User: The target is a HotDog ACOT-type domain-containing protein.

Target sequence: MNSPLIKYSQIVMPQDANVLNTLFGGQMVSWMDIAAAKAVHRFLKGTPADAALTRAIDAIEFKETVHVGNWVNFESQVTSTGRSSINIQVDAYKETKSVERLLACTARFTFVSVKKSDDGSYLKIEHNKNI

Starting antibody Fv, numbered sequentially along each chain (H: heavy, L: light, no prefix for the target): VH: EVQLVESGGGLIQPGGSLRLSCVVSGFSYIIKEISWIRQAPGKGLEWVSVILSLIYTEYADSVKGRFTISRDSSQNTLYLQMNSLRAEDTAVYYCARELSEEYAWGQGTLVTVSS VL: DIQMTQSPSPLSASVGDRVTITCQASQDIGRDLNWYQQKPGKAPKLLIHDAYIRQAGVPSRFSGSGSGTDFTFTISSLQPEDIATYYCQQDISFLPTFGGGTKVEIK

Co-folded model of the target and the binder:
Amino acid sequence: MNSPLIKYSQIVMPQDANVLNTLFGGQMVSWMDIAAAKAVHRFLKGTPADAALTRAIDAIEFKETVHVGNWVNFESQVTSTGRSSINIQVDAYKETKSVERLLACTARFTFVSVKKSDDGSYLKIEHNKNI
Amino acid sequence: EVQLVESGGGLIQPGGSLRLSCVVSGFSYIIKEISWIRQAPGKGLEWVSVILSLIYTEYADSVKGRFTISRDSSQNTLYLQMNSLRAEDTAVYYCARELSEEYAWGQGTLVTVSS
Amino acid sequence: DIQMTQSPSPLSASVGDRVTITCQASQDIGRDLNWYQQKPGKAPKLLIHDAYIRQAGVPSRFSGSGSGTDFTFTISSLQPEDIATYYCQQDISFLPTFGGGTKVEIK
């Protein structure tokens, strides 16, 4: 069994959207980052890491316009790991009123496991965990 | 191919403000760690500020409280807002972006702070 | 804050000489150490990352080694175009620090 699929949902409110009631791309990506962070948090349990920071977001594809009042359902999963890195696939599904989930956005997130140093800054740390 | 172009440098008096811009071209929708680095004339390199993909930022102690790093809503432009400028802030300012196993550097923009 | 101590500085050598620059970190940084070359009036150029991995297009005469706190950068046979200042840089933290630089000159 690979890493577990983590689920997270948001409703699009007027403050999340432009004057045409279309969800801002930046807000979508910010929500996807939270979804990825949930997967990373679960993955790092029992490791020496205190936290993880998002280092990169790539392969971002916006596939469907999302509007105020739509629900967005996020699915995130750890796909690969390095010594301190954790790669997460995040898919965001727009939920239509009655039936179909439509893939609205997809992206790949890279997190780095960290430990808090005595001066409050973060240093990279090996998590030593595989999937 | 990723390219970075800095702008906004110039001559300013002590206590003044400048905003530097770094325009990142290449793949749209790539949000990666990006930094401002400076080099005073005849001196070594100093990492000034970094922003990771979205929110996490760090600053050198010499600029904390005076400088602010940010991105625009499109994520294609990085800013360094420099307030309360001092003579020791005189330097060439580079932006640099982490790309897998390397950093891509811009050509730099000169900031001169003098009376 | 992680201090990077670099030596020698400056350094003079003849064409064809083996040049060695050392870098010491104030704490264990694993292999998170980069080497940069900077020529006058130009932005720094990354030569070596992860202590020993050459960037694409970097000549094989450039090499790096080490881990933990002690690192070495070597030019196996110095060429005239290698006149530059060389910097080590840790990137284990998100605010990296540079060594003081080593200016390499031809005598």

Reply: All structures and binding outcomes here are computed predictions, not experimental measurements.

User: What does L:F94D do?

Reply: L:F94 nestles against the target's L53, V112, V114, Y122 and K124. Aspartate is predicted to weaken binding sharply, and no reliable bound arrangement emerges. A small, charged side chain probably cannot replace a ring in this largely hydrophobic patch. The start remains the running best.

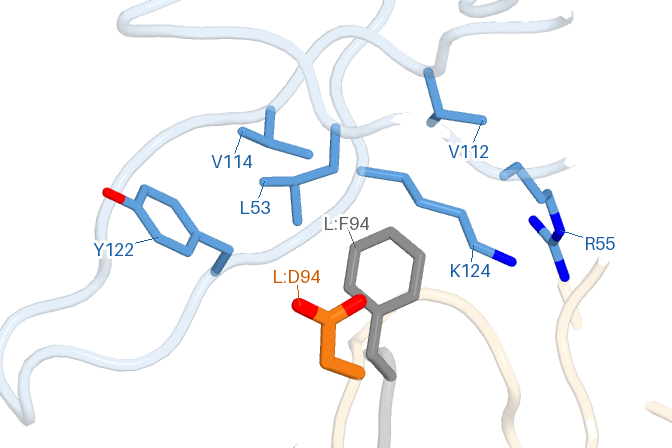
L:F94D laid onto the starting pose near L53, V112, V114, Y122 and K124, with the old side chain gray, the new one orange and target residues blue. The close-ups each come from a single predicted structure, whose polar contacts are dashed; some don't hold up in repeat predictions, and the text doesn't count them.

User: What about H:Y29K with L:F94Y?

Reply: H:Y29 rests on I60, and L:F94 occupies that hydrophobic patch. Predicted affinity is far lower, with the binder's placement uncertain. Burying a hydroxyl at L:94 may be costly, as may losing the ring beside I60.

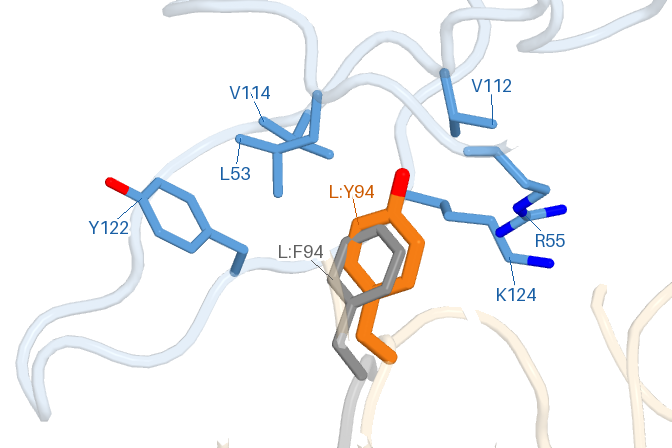
L:F94Y near L53, V112, V114, Y122 and K124.

User: And H:I31V, H:L54Q and L:I92L?

Reply: H:I31 touches I57 and I60, H:L54 touches D33 and I57, and L:I92 touches L123. The isoleucines also form backbone hydrogen bonds, H:I31 with I57 and L:I92 with K124. Together the edits are predicted to weaken binding greatly. The new contacts are unresolved, though altered packing could unsettle those backbone pairings.

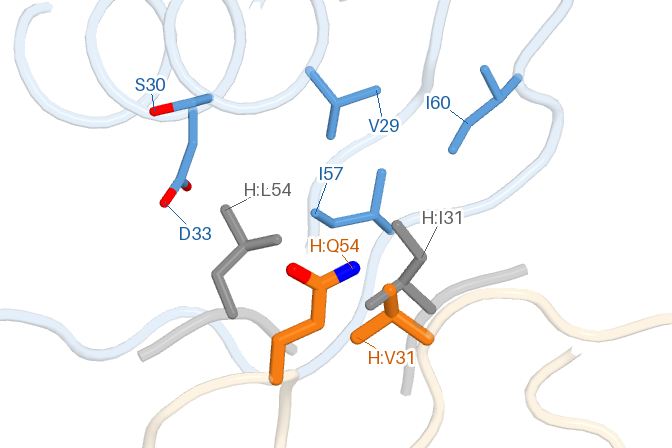
H:I31V and H:L54Q with V29, S30, D33, I57 and I60.

User: How do H:L52A, H:S53G and L:G30S fare?

Reply: H:L52 leans on L53, while H:S53 hydrogen-bonds to the T54 backbone and touches A56 and I57. L:G30 has no persistent contact. This design has lower predicted affinity and no dependable pose. Shrinking neighboring CDR-H2 residues together may remove too much packing.

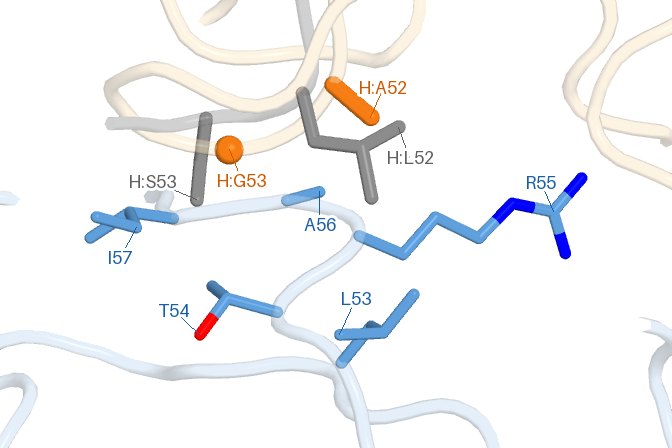
H:S53G and H:L52A along target residues L53 to I57.

User: What happens with H:S53K and L:F94P?

Reply: H:S53 sits against the strand at T54, and L:F94 covers the patch around V112. Predicted affinity is much lower, and the complex is too uncertain to assign contacts. Lysine may crowd the strand, while proline removes the aromatic ring and constrains CDR-L3.

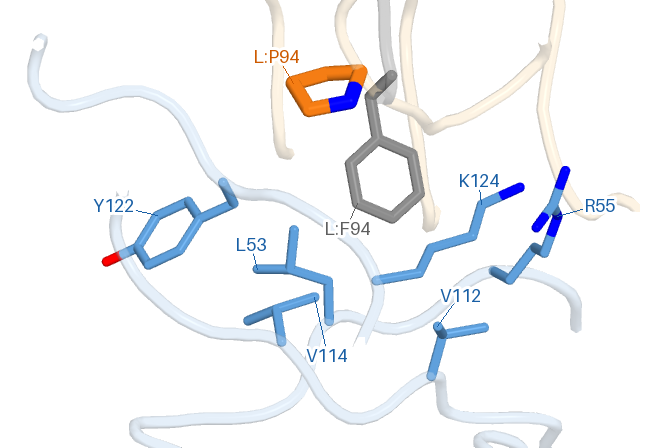
L:F94P laid onto the starting pose near L53, V112, V114, Y122 and K124.

User: How about H:Y56V with L:I92V?

Reply: H:Y56 lies against L53 and Y122, and L:I92 touches L123 while pairing with the K124 backbone. The edits are predicted to weaken binding severely, leaving no trustworthy pose. One or both valines may be too short to preserve the packing.

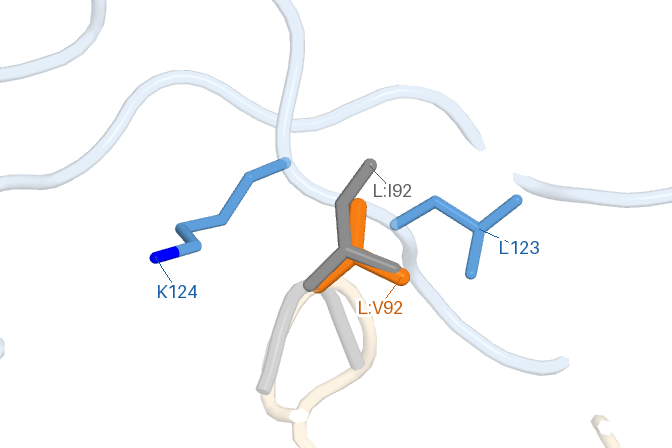
L:I92V beside L123 and K124.

User: What does H:L52F do alone?

Reply: H:L52 contacts L53. With phenylalanine, predicted affinity is far lower and the binder cannot be placed reliably. A rigid ring probably fits poorly beside this strand.

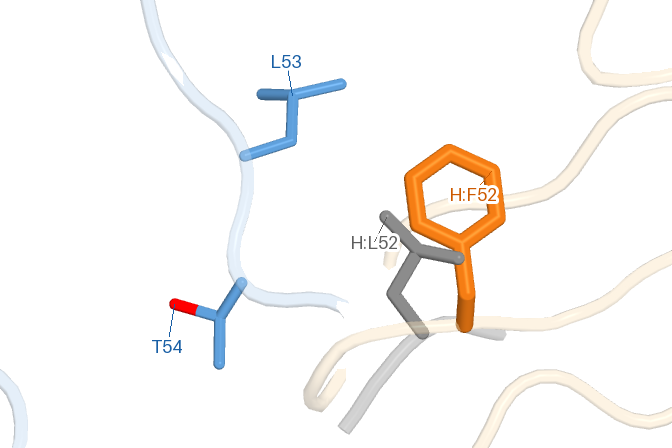
H:L52F beside L53 and T54.

User: And L:D32F?

Reply: L:D32, in CDR-L1, makes no lasting target contact. This edit is predicted to strengthen binding, and the design becomes the running best. The new ring lies against K124, probably gaining nonpolar contact with the hydrocarbon part of the lysine.

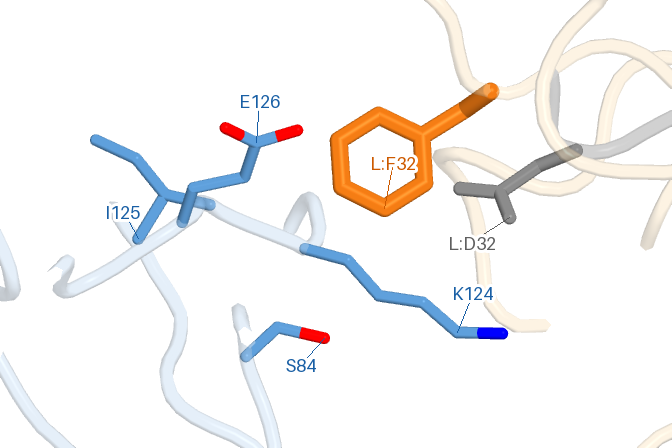
L:D32F with S84, K124, I125 and E126.

User: What about adding H:K32Q, H:S53G and L:G30S?

Reply: H:K32 touches A56, H:S53 bonds to the T54 backbone and touches I57, and L:G30 has no regular partner. Predicted affinity is higher, so all three edits carry forward.

H:G53 makes backbone hydrogen bonds with T54 and R55, and L:S30 hydrogen-bonds to E126. H:Q32 only grazes R55 and A56, while H:L52 shifts from L53 to R55. Glycine may let the loop pair more closely with the strand. The earlier loss with H:S53G and L:G30S could therefore reflect H:L52A, although the designs differ elsewhere too.

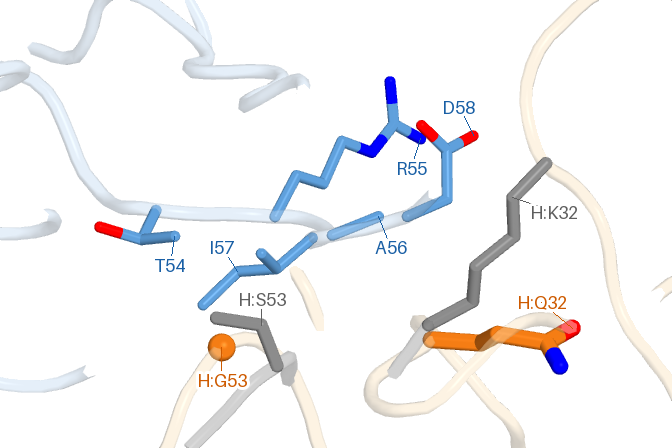
H:S53G and H:K32Q along target residues T54 to D58.

User: How do H:L52W and H:L99A fare?

Reply: Both leucines, in CDR-H2 and CDR-H3, rest against R55. Replacing them is predicted to weaken binding. H:W52 merely brushes T54 and R55, and H:A99 has no stable contact. H:G53 loses its bond to T54, and H:Y56 leaves L53 and Y122, suggesting that the bulky ring displaces CDR-H2. The shorter H:A99 may also contribute.

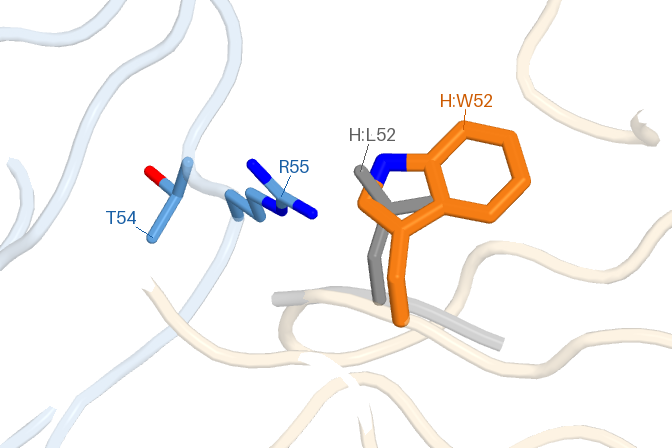
H:L52W beside T54 and R55.

User: And H:L54P with L:S93W?

Reply: H:L54 contacts D33 and I57, while L:S93 skims Y122, L123 and K124. Predicted affinity is lower than for the running best. H:P54 touches T54 instead, and L:W93 settles on L123. That added packing may not offset losing leucine's reach and stiffening CDR-H2.

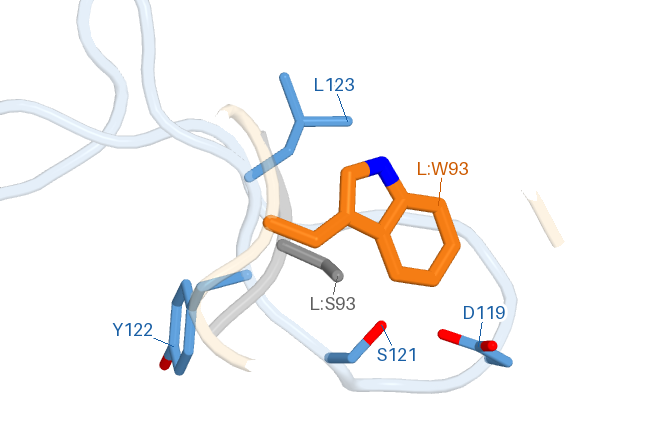
L:S93W with D119, S121, Y122 and L123.

User: What comes of H:Y29P and H:G53D?

Reply: H:Y29 now just brushes D58, and H:G53 pairs with the backbone of T54 and R55. The combination is predicted to weaken binding greatly. H:P29 grazes I60, and H:D53 has only faint contact with L53 and T54. H:L52 and H:L54 lose their packing too. Aspartate probably crowds the strand, though proline's share is unknown.

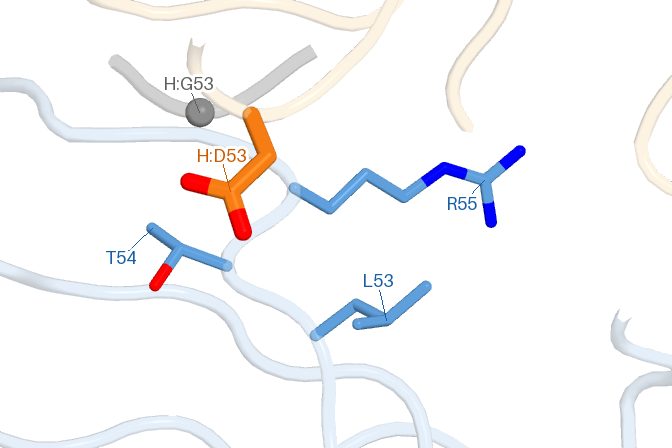
H:G53D beside L53, T54 and R55.

User: What about H:I31Y with H:L52M?

Reply: H:I31 touches I57 and pairs with its backbone, while H:L52 contacts R55. Predicted affinity is higher, making this the running best. H:Y31 keeps those contacts and reaches I60, and H:M52 spans L53 and R55, although H:G53 loses its bond to T54. Broader packing from the ring, the flexible methionine or both is the likely reason.

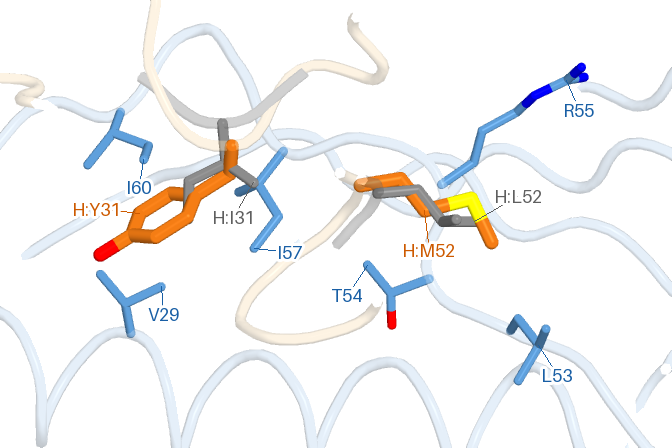
H:I31Y and H:L52M with V29, L53, T54, R55, I57 and I60.

User: And H:I30M, H:Y31V and H:M52Y?

Reply: H:I30 lightly touches I57 and I60, H:Y31 lies against both, and H:M52 covers L53 and R55. These edits are predicted to weaken binding. H:M30 finds no steady partner, H:V31 keeps I57 but loses I60, and H:Y52 only skims the strand. H:G53 regains its T54 bond, but H:L54 loses contact with S30 and L:F94 with Y122. Valine may be too small at H:31, and a ring again seems ill suited to H:52.

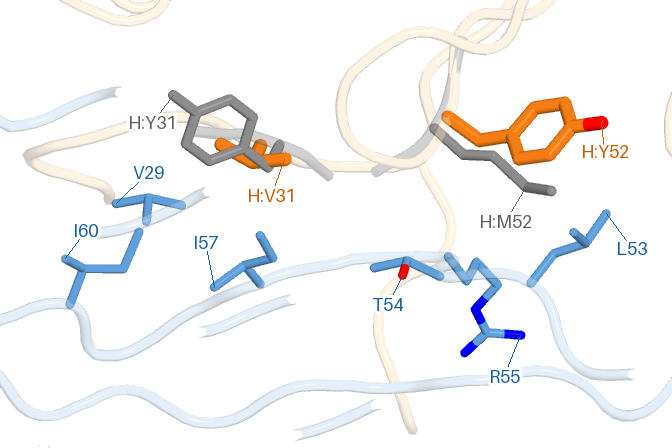
H:Y31V and H:M52Y with V29, L53, T54, R55, I57 and I60.

User: How do H:Y29V and L:D91S fare?

Reply: H:Y29 has no persistent contact by now, and the L:D91 backbone hydrogen-bonds to K124. The pair is predicted to strengthen binding and joins the running best. H:V29 still lacks a partner and L:S91 keeps the same bond, so their own contacts do not explain the gain. The effect may be indirect: H:Q32 gains a hydrogen bond to D58 and H:E101 a salt bridge to R55, while H:L54 leaves I57.

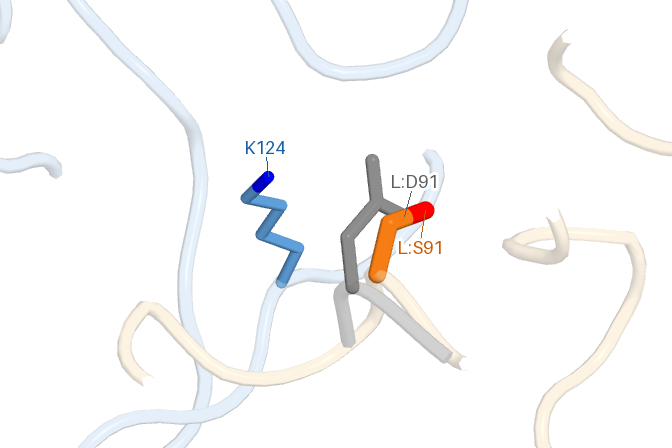
L:D91S beside K124.

User: What happens with H:Q32S, H:E33D and H:L54V?

Reply: H:Q32 hydrogen-bonds to D58 and the I57 backbone, H:E33 forms a salt bridge with R55, and H:L54 touches S30 and D33. Shortening all three gives lower predicted affinity. H:D33 keeps the bridge, but H:S32 and H:V54 hardly reach the target, and H:E98 and H:E101 lose their bridges to R55. H:L99 gains contact with R55 and L:Y52 a hydrogen bond to R83, apparently too little to replace the lost polar network.

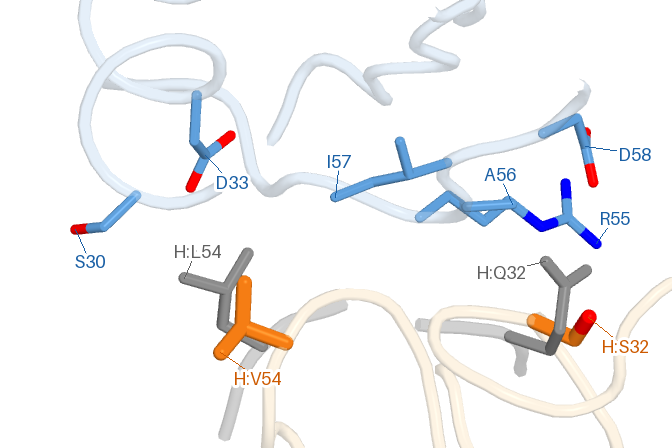
H:Q32S and H:L54V with S30, D33, R55, A56, I57 and D58.

User: And H:E58D?

Reply: H:E58, in CDR-H2, only grazes Y122. Predicted affinity is essentially unchanged, and the running best stays. H:D58 has no lasting contact, so there is probably little to lose at this peripheral position.

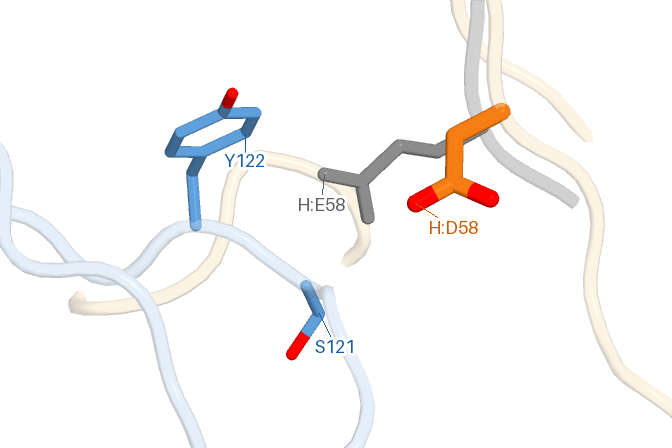
H:E58D near S121 and Y122.

User: Which design is best overall?

Reply: It carries H:Y29V, H:I31Y, H:K32Q, H:L52M, H:S53G, L:G30S, L:D32F and L:D91S. Its predicted affinity is far higher than the start's, and its interface is modelled with confidence.

Its sequence: VH: EVQLVESGGGLIQPGGSLRLSCVVSGFSVIYQEISWIRQAPGKGLEWVSVIMGLIYTEYADSVKGRFTISRDSSQNTLYLQMNSLRAEDTAVYYCARELSEEYAWGQGTLVTVSS VL: DIQMTQSPSPLSASVGDRVTITCQASQDISRFLNWYQQKPGKAPKLLIHDAYIRQAGVPSRFSGSGSGTDFTFTISSLQPEDIATYYCQQSISFLPTFGGGTKVEIK

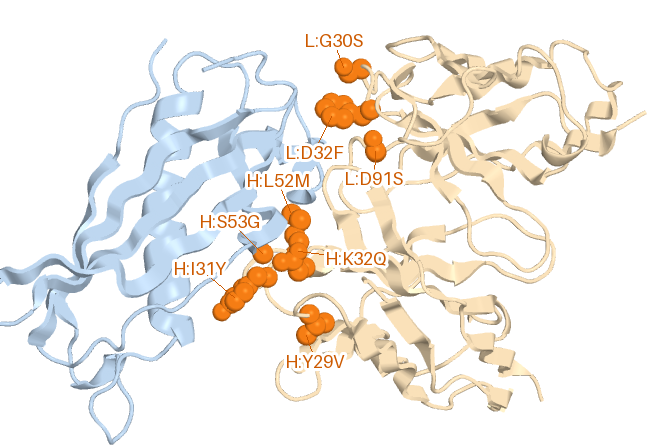
The whole final complex, with the target pale blue, the binder pale orange and side chains that differ from the start as orange spheres.

User: What does this target want from a binder?

Reply: The predictions favor heavy-chain loops fitted closely along the strand from L53 to D58. H:Y31 and H:G53 pair with its backbone, with the tyrosine ring covering V29, I57 and I60. Flexible H:M52 spans L53 and R55, aromatic H:Y56 meets L53 and Y122, and H:L54 reaches the helix at S30 and D33. Acidic H:E33, H:E98 and H:E101 surround R55, while polar H:Q32 and basic H:R97 engage D58.

On the light chain, they favor phenylalanine at L:94 for the hydrophobic patch and at L:32 against S84, K124, I125 and E126. Hydrogen bonds link the backbones of L:S91 and L:I92 to K124, and L:S30 to E126. Only L:D32F shows its benefit alone, as the other gains belong to combinations.

The predictions disfavor aspartate at L:94 and aromatic rings at H:52. Less certainly, since the edits come in groups, they also argue against tyrosine or proline at L:94, charged residues at H:53, replacing H:L54, and shortening H:31, H:56 or the polar side chains that reach R55 and D58.